Side-chain replacements in a minibinder against a bacterial CBS domain-containing protein

The target, a bacterial CBS domain-containing protein: MLVEKVMRTNVTTIKPYATLKEALQLMKERQLKALVVDKNSPSDAYGIITNTQILRAILAEEGDIELINVYDVYKKPAFSVSAKIDVKFAAKTMIEHNIKRVVVTDNNELKGILSLTDLTHYLMGLVE

The starting binder, 63 residues long: GEEIIELVFMMFEALIKNSKDEDAKSRLQEIYDAITGMSPEEAQQSAPQILPQLKEFLEAQPD

Folding the sequences together gives this model.
């Protein structure tokens, strides 16, 4: 089964210039724990920002979430996979590197997001 | 069915190999040994009980 069958295609993105408050508000609104961070240019890489990364940044810097930007905190480059690979290879890589979420791209263009939680839910739905 | 079970086997193997928690590793190994000892049909019938446990271990991974 290919990554494209399991991946979420309605990906929520955020600008790197957004504040952490905007990121947290968007995560809350969409019930998400992570957002894909837009590229700065066509040759650039996507990033990813999680609620855990935001929490660490706040605790470490005693910072105001209205004054810290997504680009100060995010992981870039985001770990990425092709939509056309077998999902088991993506899942194995994610487990081996302690990565819960990867960006799905084709020719460096965003196609979706794959999470271990979404994969598990997909599998549970197939066996019920 | 068989594709799902192969994926589940691989995920348990990867978790066992990469776990640093000896209690978790032991629990993972017990589940893995049980499911690899099943026929494909038995493993498929057990998937509803196995998958929630796999989810728990995957969620224990850090972000």

The site is largely helical. Target Ile95, Leu116, Leu119, Leu123, Met124, Leu126 and Val127 form a hydrophobic surface that meets binder helices 1 and 3. Target Lys88, Lys92 and Glu96 lie alongside helix 1, while target Lys100 and Arg101 meet the binder's C-terminal tail.

All structures and outcomes here come from computation, not experiment. Each trial makes two replacements in the parent, the best binder so far.

1. Pro48 to Leu with Gln61 to Asp appears strongly detrimental to predicted binding. In the parent, Pro48 in helix 3 rests on target Val127, and Gln61 in the tail makes a backbone hydrogen bond to target Lys100. The variant cannot be placed reliably, so there are no new contacts to explain the loss. Neither replacement is kept.

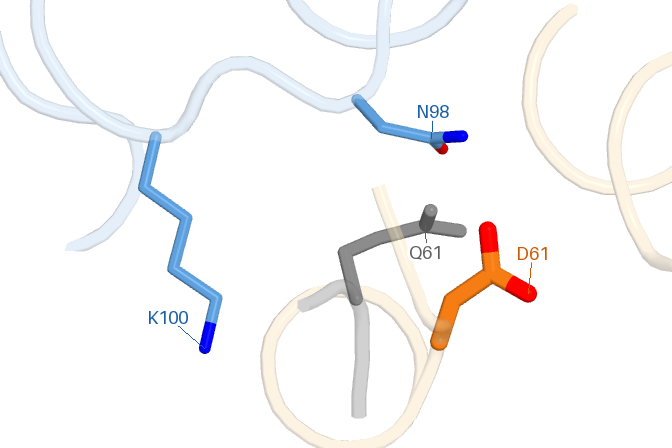
Gln61 to Asp, overlaid on the parent's pose, with the old side chain gray, the new one orange, and target Asn98 and Lys100 blue. Here and below, any dashes link polar atoms that lie close in one sampled model; some don't hold up in repeat predictions, and the text doesn't count them.

2. For Leu15 to Phe with Pro48 to Lys, the model indicates essentially unaltered binding. Phe15 in helix 1 still meets target Ile95, and Lys48 still meets target Val127, plausibly through its aliphatic stem. Gains and losses elsewhere seem to cancel, and the parent stays.

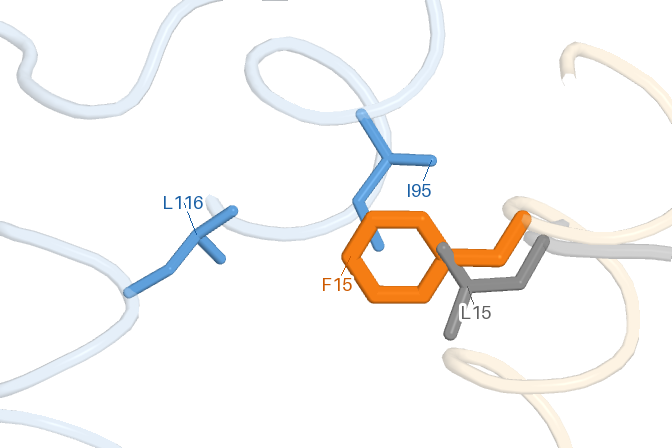
Leu15 to Phe beside target Ile95 and Leu116.

3. If Leu15 to Tyr with Asp63 to Ala is tested, it is predicted to come out far behind the parent. No dependable pose emerges. Alanine cannot make the side-chain salt bridges of Asp63 to target Lys100 and Arg101, and tyrosine brings a hydroxyl toward nonpolar target Ile95. Either could be costly, and both are dropped.

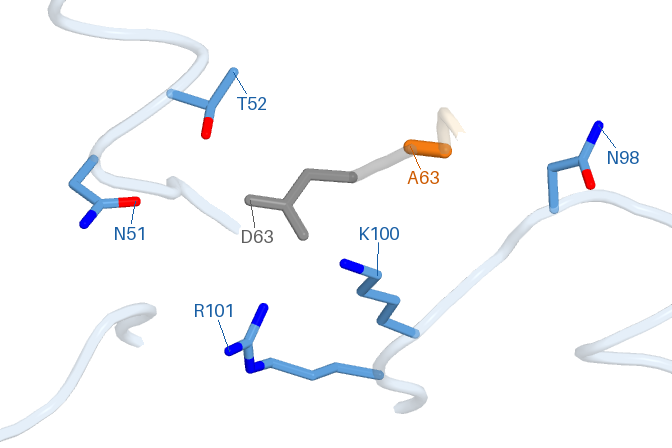
Asp63 to Ala, overlaid on the parent's pose, near target Thr52, Lys100 and Arg101.

4. With Met10 to Gln and Pro62 to Gln, affinity is expected to decrease. Met10 in helix 1 lies across target Lys88, Ala91 and Lys92, whereas Gln10 only grazes the first of these. A polar amide probably suits the alanine and lysine stems less well. Tail position 62 makes only glancing contact before and after. The parent stays.

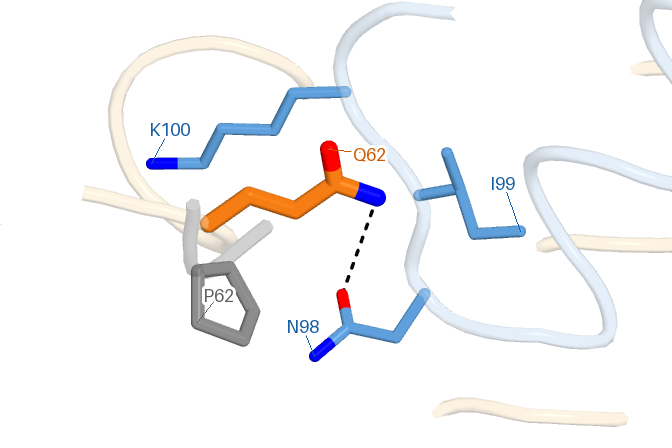
Pro62 to Gln beside target Asn98, Ile99 and Lys100.

5. Glu3 to Arg with Leu58 to Glu appears highly detrimental to modelled binding. In the parent, Glu3 hydrogen-bonds to the backbone of target Met1, and Leu58 in helix 3 sits against target Ile95 and Leu116. The variant has no reliable pose, perhaps because it loses that bond or puts charge on a hydrophobic patch. It is discarded.

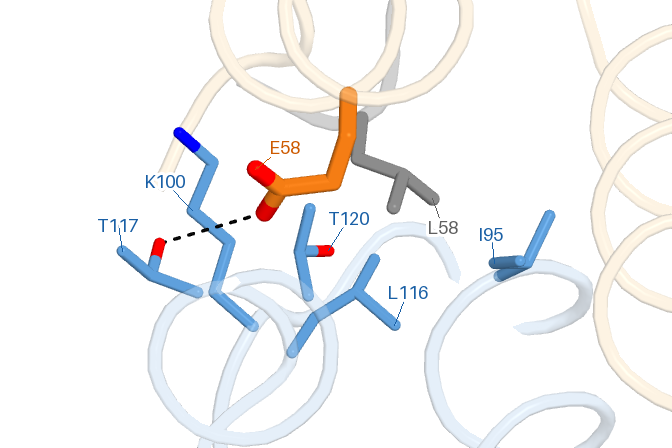
Leu58 to Glu near target Ile95, Lys100 and Leu116.

6. For Ala14 to Gln with Asn18 to Tyr, the model indicates improved binding. In helix 1, Gln14 keeps alanine's contact with target Ile95 and also reaches target Lys92. Tyr18 lies against target Glu96, as asparagine did, and binder Lys55 gains contact with target His121 and Met124. The larger side chains may cover this edge of the site more fully. Both are carried forward.

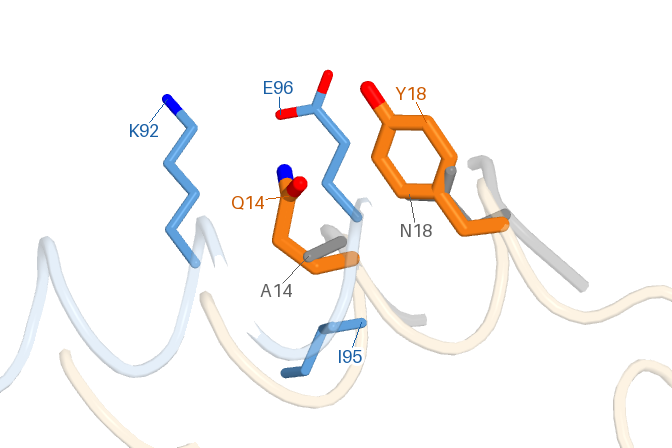
Ala14 to Gln and Asn18 to Tyr against target Lys92, Ile95 and Glu96.

7. If Gln14 to Glu with Leu58 to Arg is tested, it is expected to fall far behind the parent. Gln14 touches target Lys92 and Ile95, and Leu58 touches target Leu116, so both replacements bring charge near hydrophobic residues. That may be why no convincing complex is found. The parent stays.

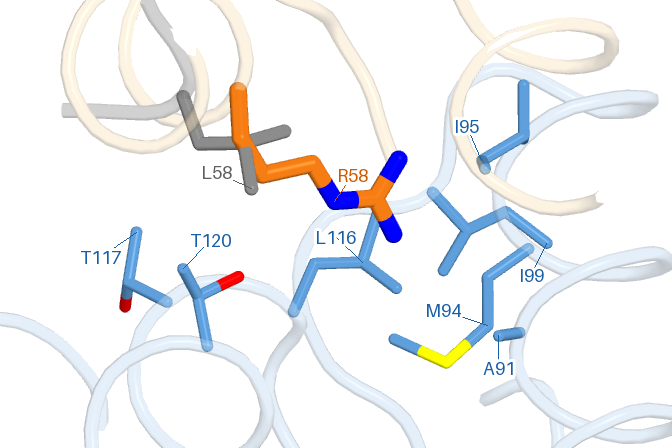
Leu58 to Arg, overlaid on the parent's pose, among target Ile95, Ile99, Leu116 and Thr120.

8. With Tyr18 to Arg and Leu54 to Met, affinity is predicted to decrease sharply. Arg18 keeps the contact with target Glu96 and adds target Ile95, while Met54 in helix 3 meets target Thr120 as leucine did. Binder Lys55 loses target His121, but these contacts hardly explain so large a drop. Neither replacement is kept.

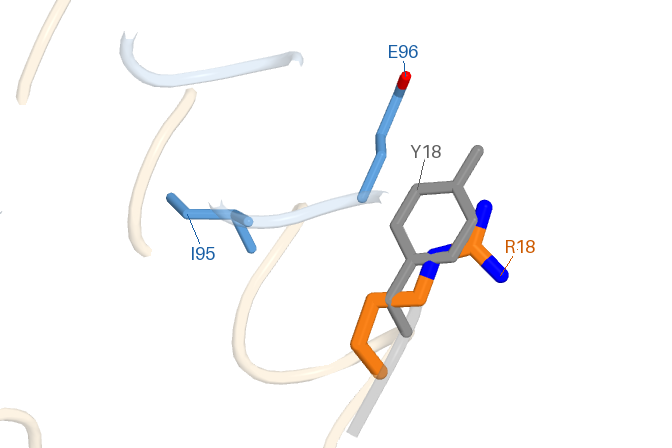
Tyr18 to Arg beside target Ile95 and Glu96.

9. Gln14 to Lys with Pro48 to Leu appears detrimental to predicted binding. Lys14 gains a salt bridge to target Glu96 but sits close to target Lys92, where repulsion may offset the gain. Leu48 still meets target Val127, while binder Leu51 loses its contact with that valine. The pair is dropped despite its new salt bridge.

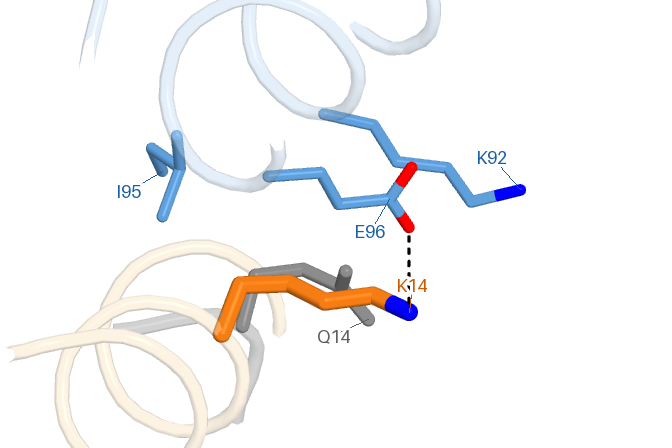
Gln14 to Lys among target Lys92, Ile95 and Glu96.

10. For Pro48 to Val with Leu58 to Asn, the model indicates severely impaired binding. The variant's placement is uncertain. Valine keeps position 48 nonpolar, but asparagine is shorter-reaching and more polar than leucine, and is probably a poor partner for target Leu116. The two effects cannot be separated, and the parent stays.

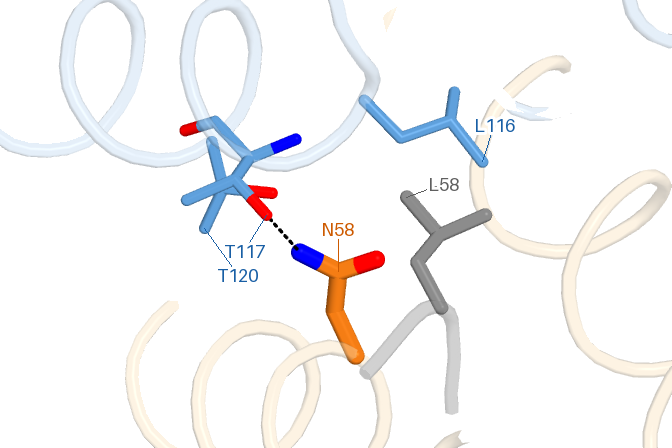
Leu58 to Asn near target Leu116, Thr117 and Thr120.

11. If Ile4 to Leu with Leu7 to Phe is tested, it is predicted to trail the parent badly. In helix 1, Phe7 adds target Val87, Ala91 and Leu119 to its contacts, but Leu4 loses target Leu126 and Val127. Binder Leu54, Lys55 and Leu58 also lose interactions, so the bulky ring may disturb the seating of helix 3. Both replacements are dropped.

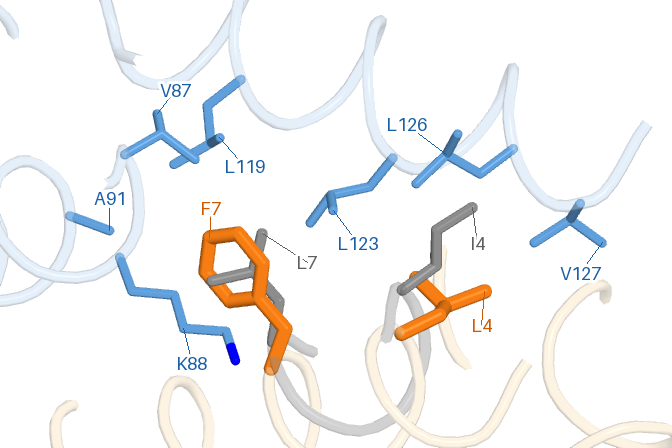
Ile4 to Leu and Leu7 to Phe near target Val87, Leu119, Leu123 and Val127.

12. With Leu7 to Ile and Met11 to Leu, affinity is expected to stay about the same. Ile7 keeps target Lys88 and Leu123 and adds target Met1. Leu11 keeps target Leu119 but gives up target Ile95, which binder Tyr18 now reaches. Hydrophobic side chains of similar size seem tolerated here, and the parent stays.

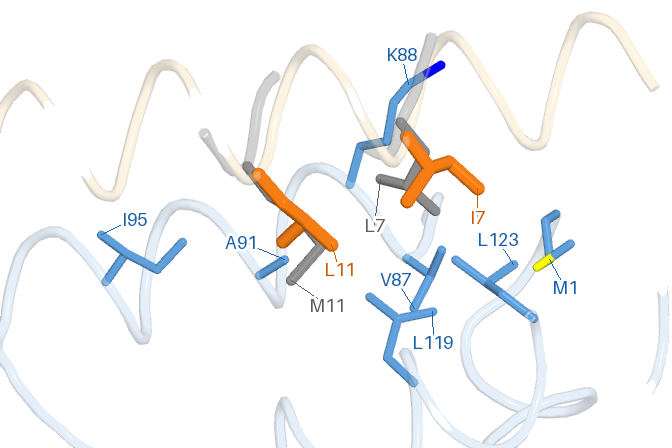
Leu7 to Ile and Met11 to Leu near target Met1, Lys88, Ile95, Leu119 and Leu123.

13. Val8 to Tyr with Met10 to Glu appears very detrimental to computed binding. No trustworthy pose results. Val8 has no consistent target contact, so tyrosine might upset the binder's own packing. Glutamate could in principle pair with target Lys88 or Lys92, but it sacrifices methionine's nonpolar contact with them. Neither replacement is kept.

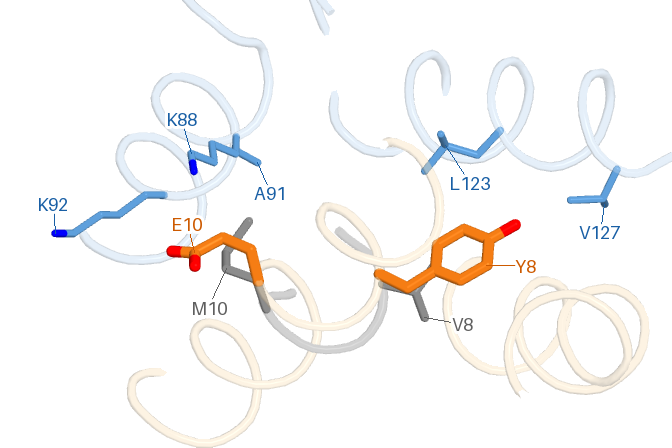
Val8 to Tyr and Met10 to Glu with target Lys88, Ala91, Lys92 and Leu123.

14. For Ile4 to Val with Ser19 to Thr, the model indicates improved binding. Valine, β-branched like isoleucine, retains target Leu123, Leu126 and Val127, while loop position 19 makes no steady contact either way. Binder Glu3 gains packing with target Met1, and binder Tyr18 with target Ile95, though binder Lys55 loses target His121. These small shifts do not clearly explain the gain. Both replacements are carried forward.

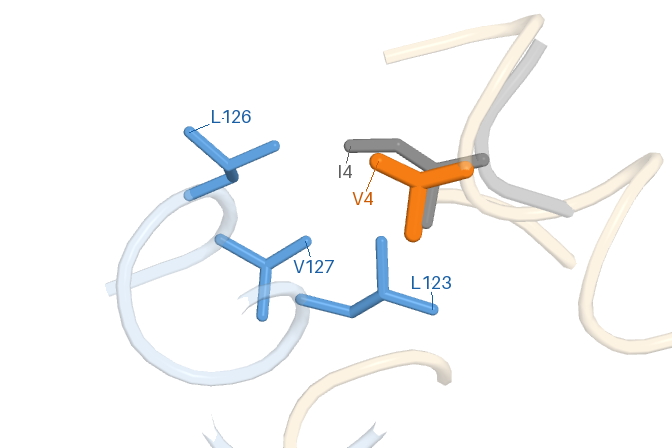
Ile4 to Val against target Leu123, Leu126 and Val127.

15. If Val4 to Ser with Asp63 to Gln is tested, it is expected to finish far behind the parent. The variant cannot be positioned with confidence. Serine probably covers valine's three hydrophobic partners poorly. Asp63 only brushes target Lys100 and Arg101 in this parent, but removing its side-chain charge may still weaken their attraction. The parent stays.

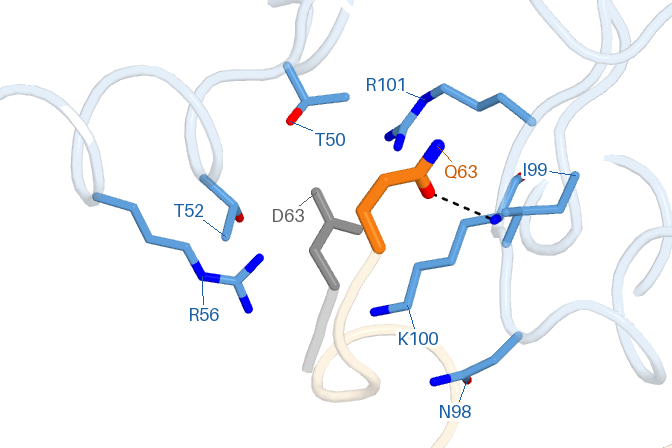
Asp63 to Gln near target Thr52, Arg56, Lys100 and Arg101.

16. With Lys55 to Gln and Gln61 to Ile, affinity is predicted to increase. Where Lys55 rested on target Thr120, Gln55 hydrogen-bonds to target His121 and touches target Met124. Ile61 preserves the backbone hydrogen bond to target Lys100 and adds packing along target Asn98, Ile99 and Lys100. Binder Leu58 also regains target Ile95. Either replacement could be seating this end of the binder more closely, and both are kept.

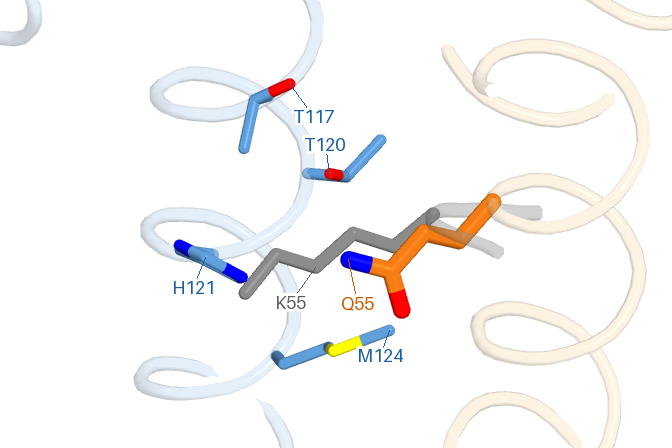
Lys55 to Gln among target Thr117, Thr120, His121 and Met124.

Trial 16 gives the best design, with a confidently modelled interface and far better predicted binding than the start. It carries Ile4 to Val, Ala14 to Gln, Asn18 to Tyr, Ser19 to Thr, Lys55 to Gln and Gln61 to Ile.

Its sequence: GEEVIELVFMMFEQLIKYTKDEDAKSRLQEIYDAITGMSPEEAQQSAPQILPQLQEFLEAIPD

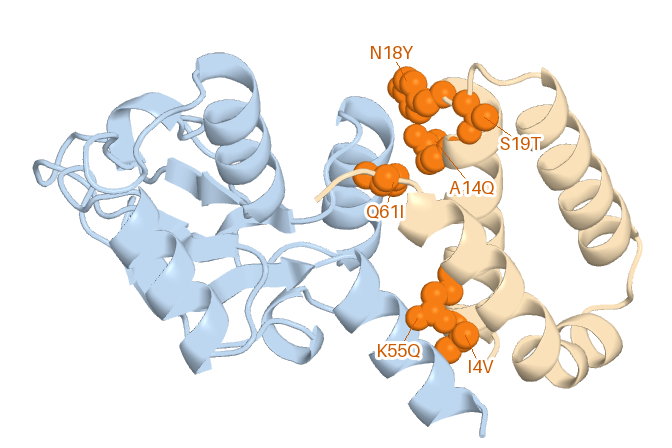
The final complex, with the target pale blue, the binder pale orange, and side chains that differ from the start as orange spheres.

Against this target, the predictions favor a hydrophobic center built from moderately sized side chains. Binder position 4 suits a β-branched residue facing target Leu123, Leu126 and Val127. Binder positions 7, 11, 15 and 51 supply further nonpolar packing, with methionine at 10 against target Lys88 and Lys92, and leucine at 58 against target Ile95.

Around that center, they favor glutamine at binder position 14 together with tyrosine at 18, and a hydrogen-bonding glutamine at 55 together with isoleucine at 61. They also favor keeping Asp63 in the tail, near target Lys100 and Arg101.

They argue against polar or charged residues at binder positions 4, 10 and especially 58, against charge at 14, and against combining Leu4 with Phe7. Because every replacement comes with a partner, each preference at a single position remains an inference.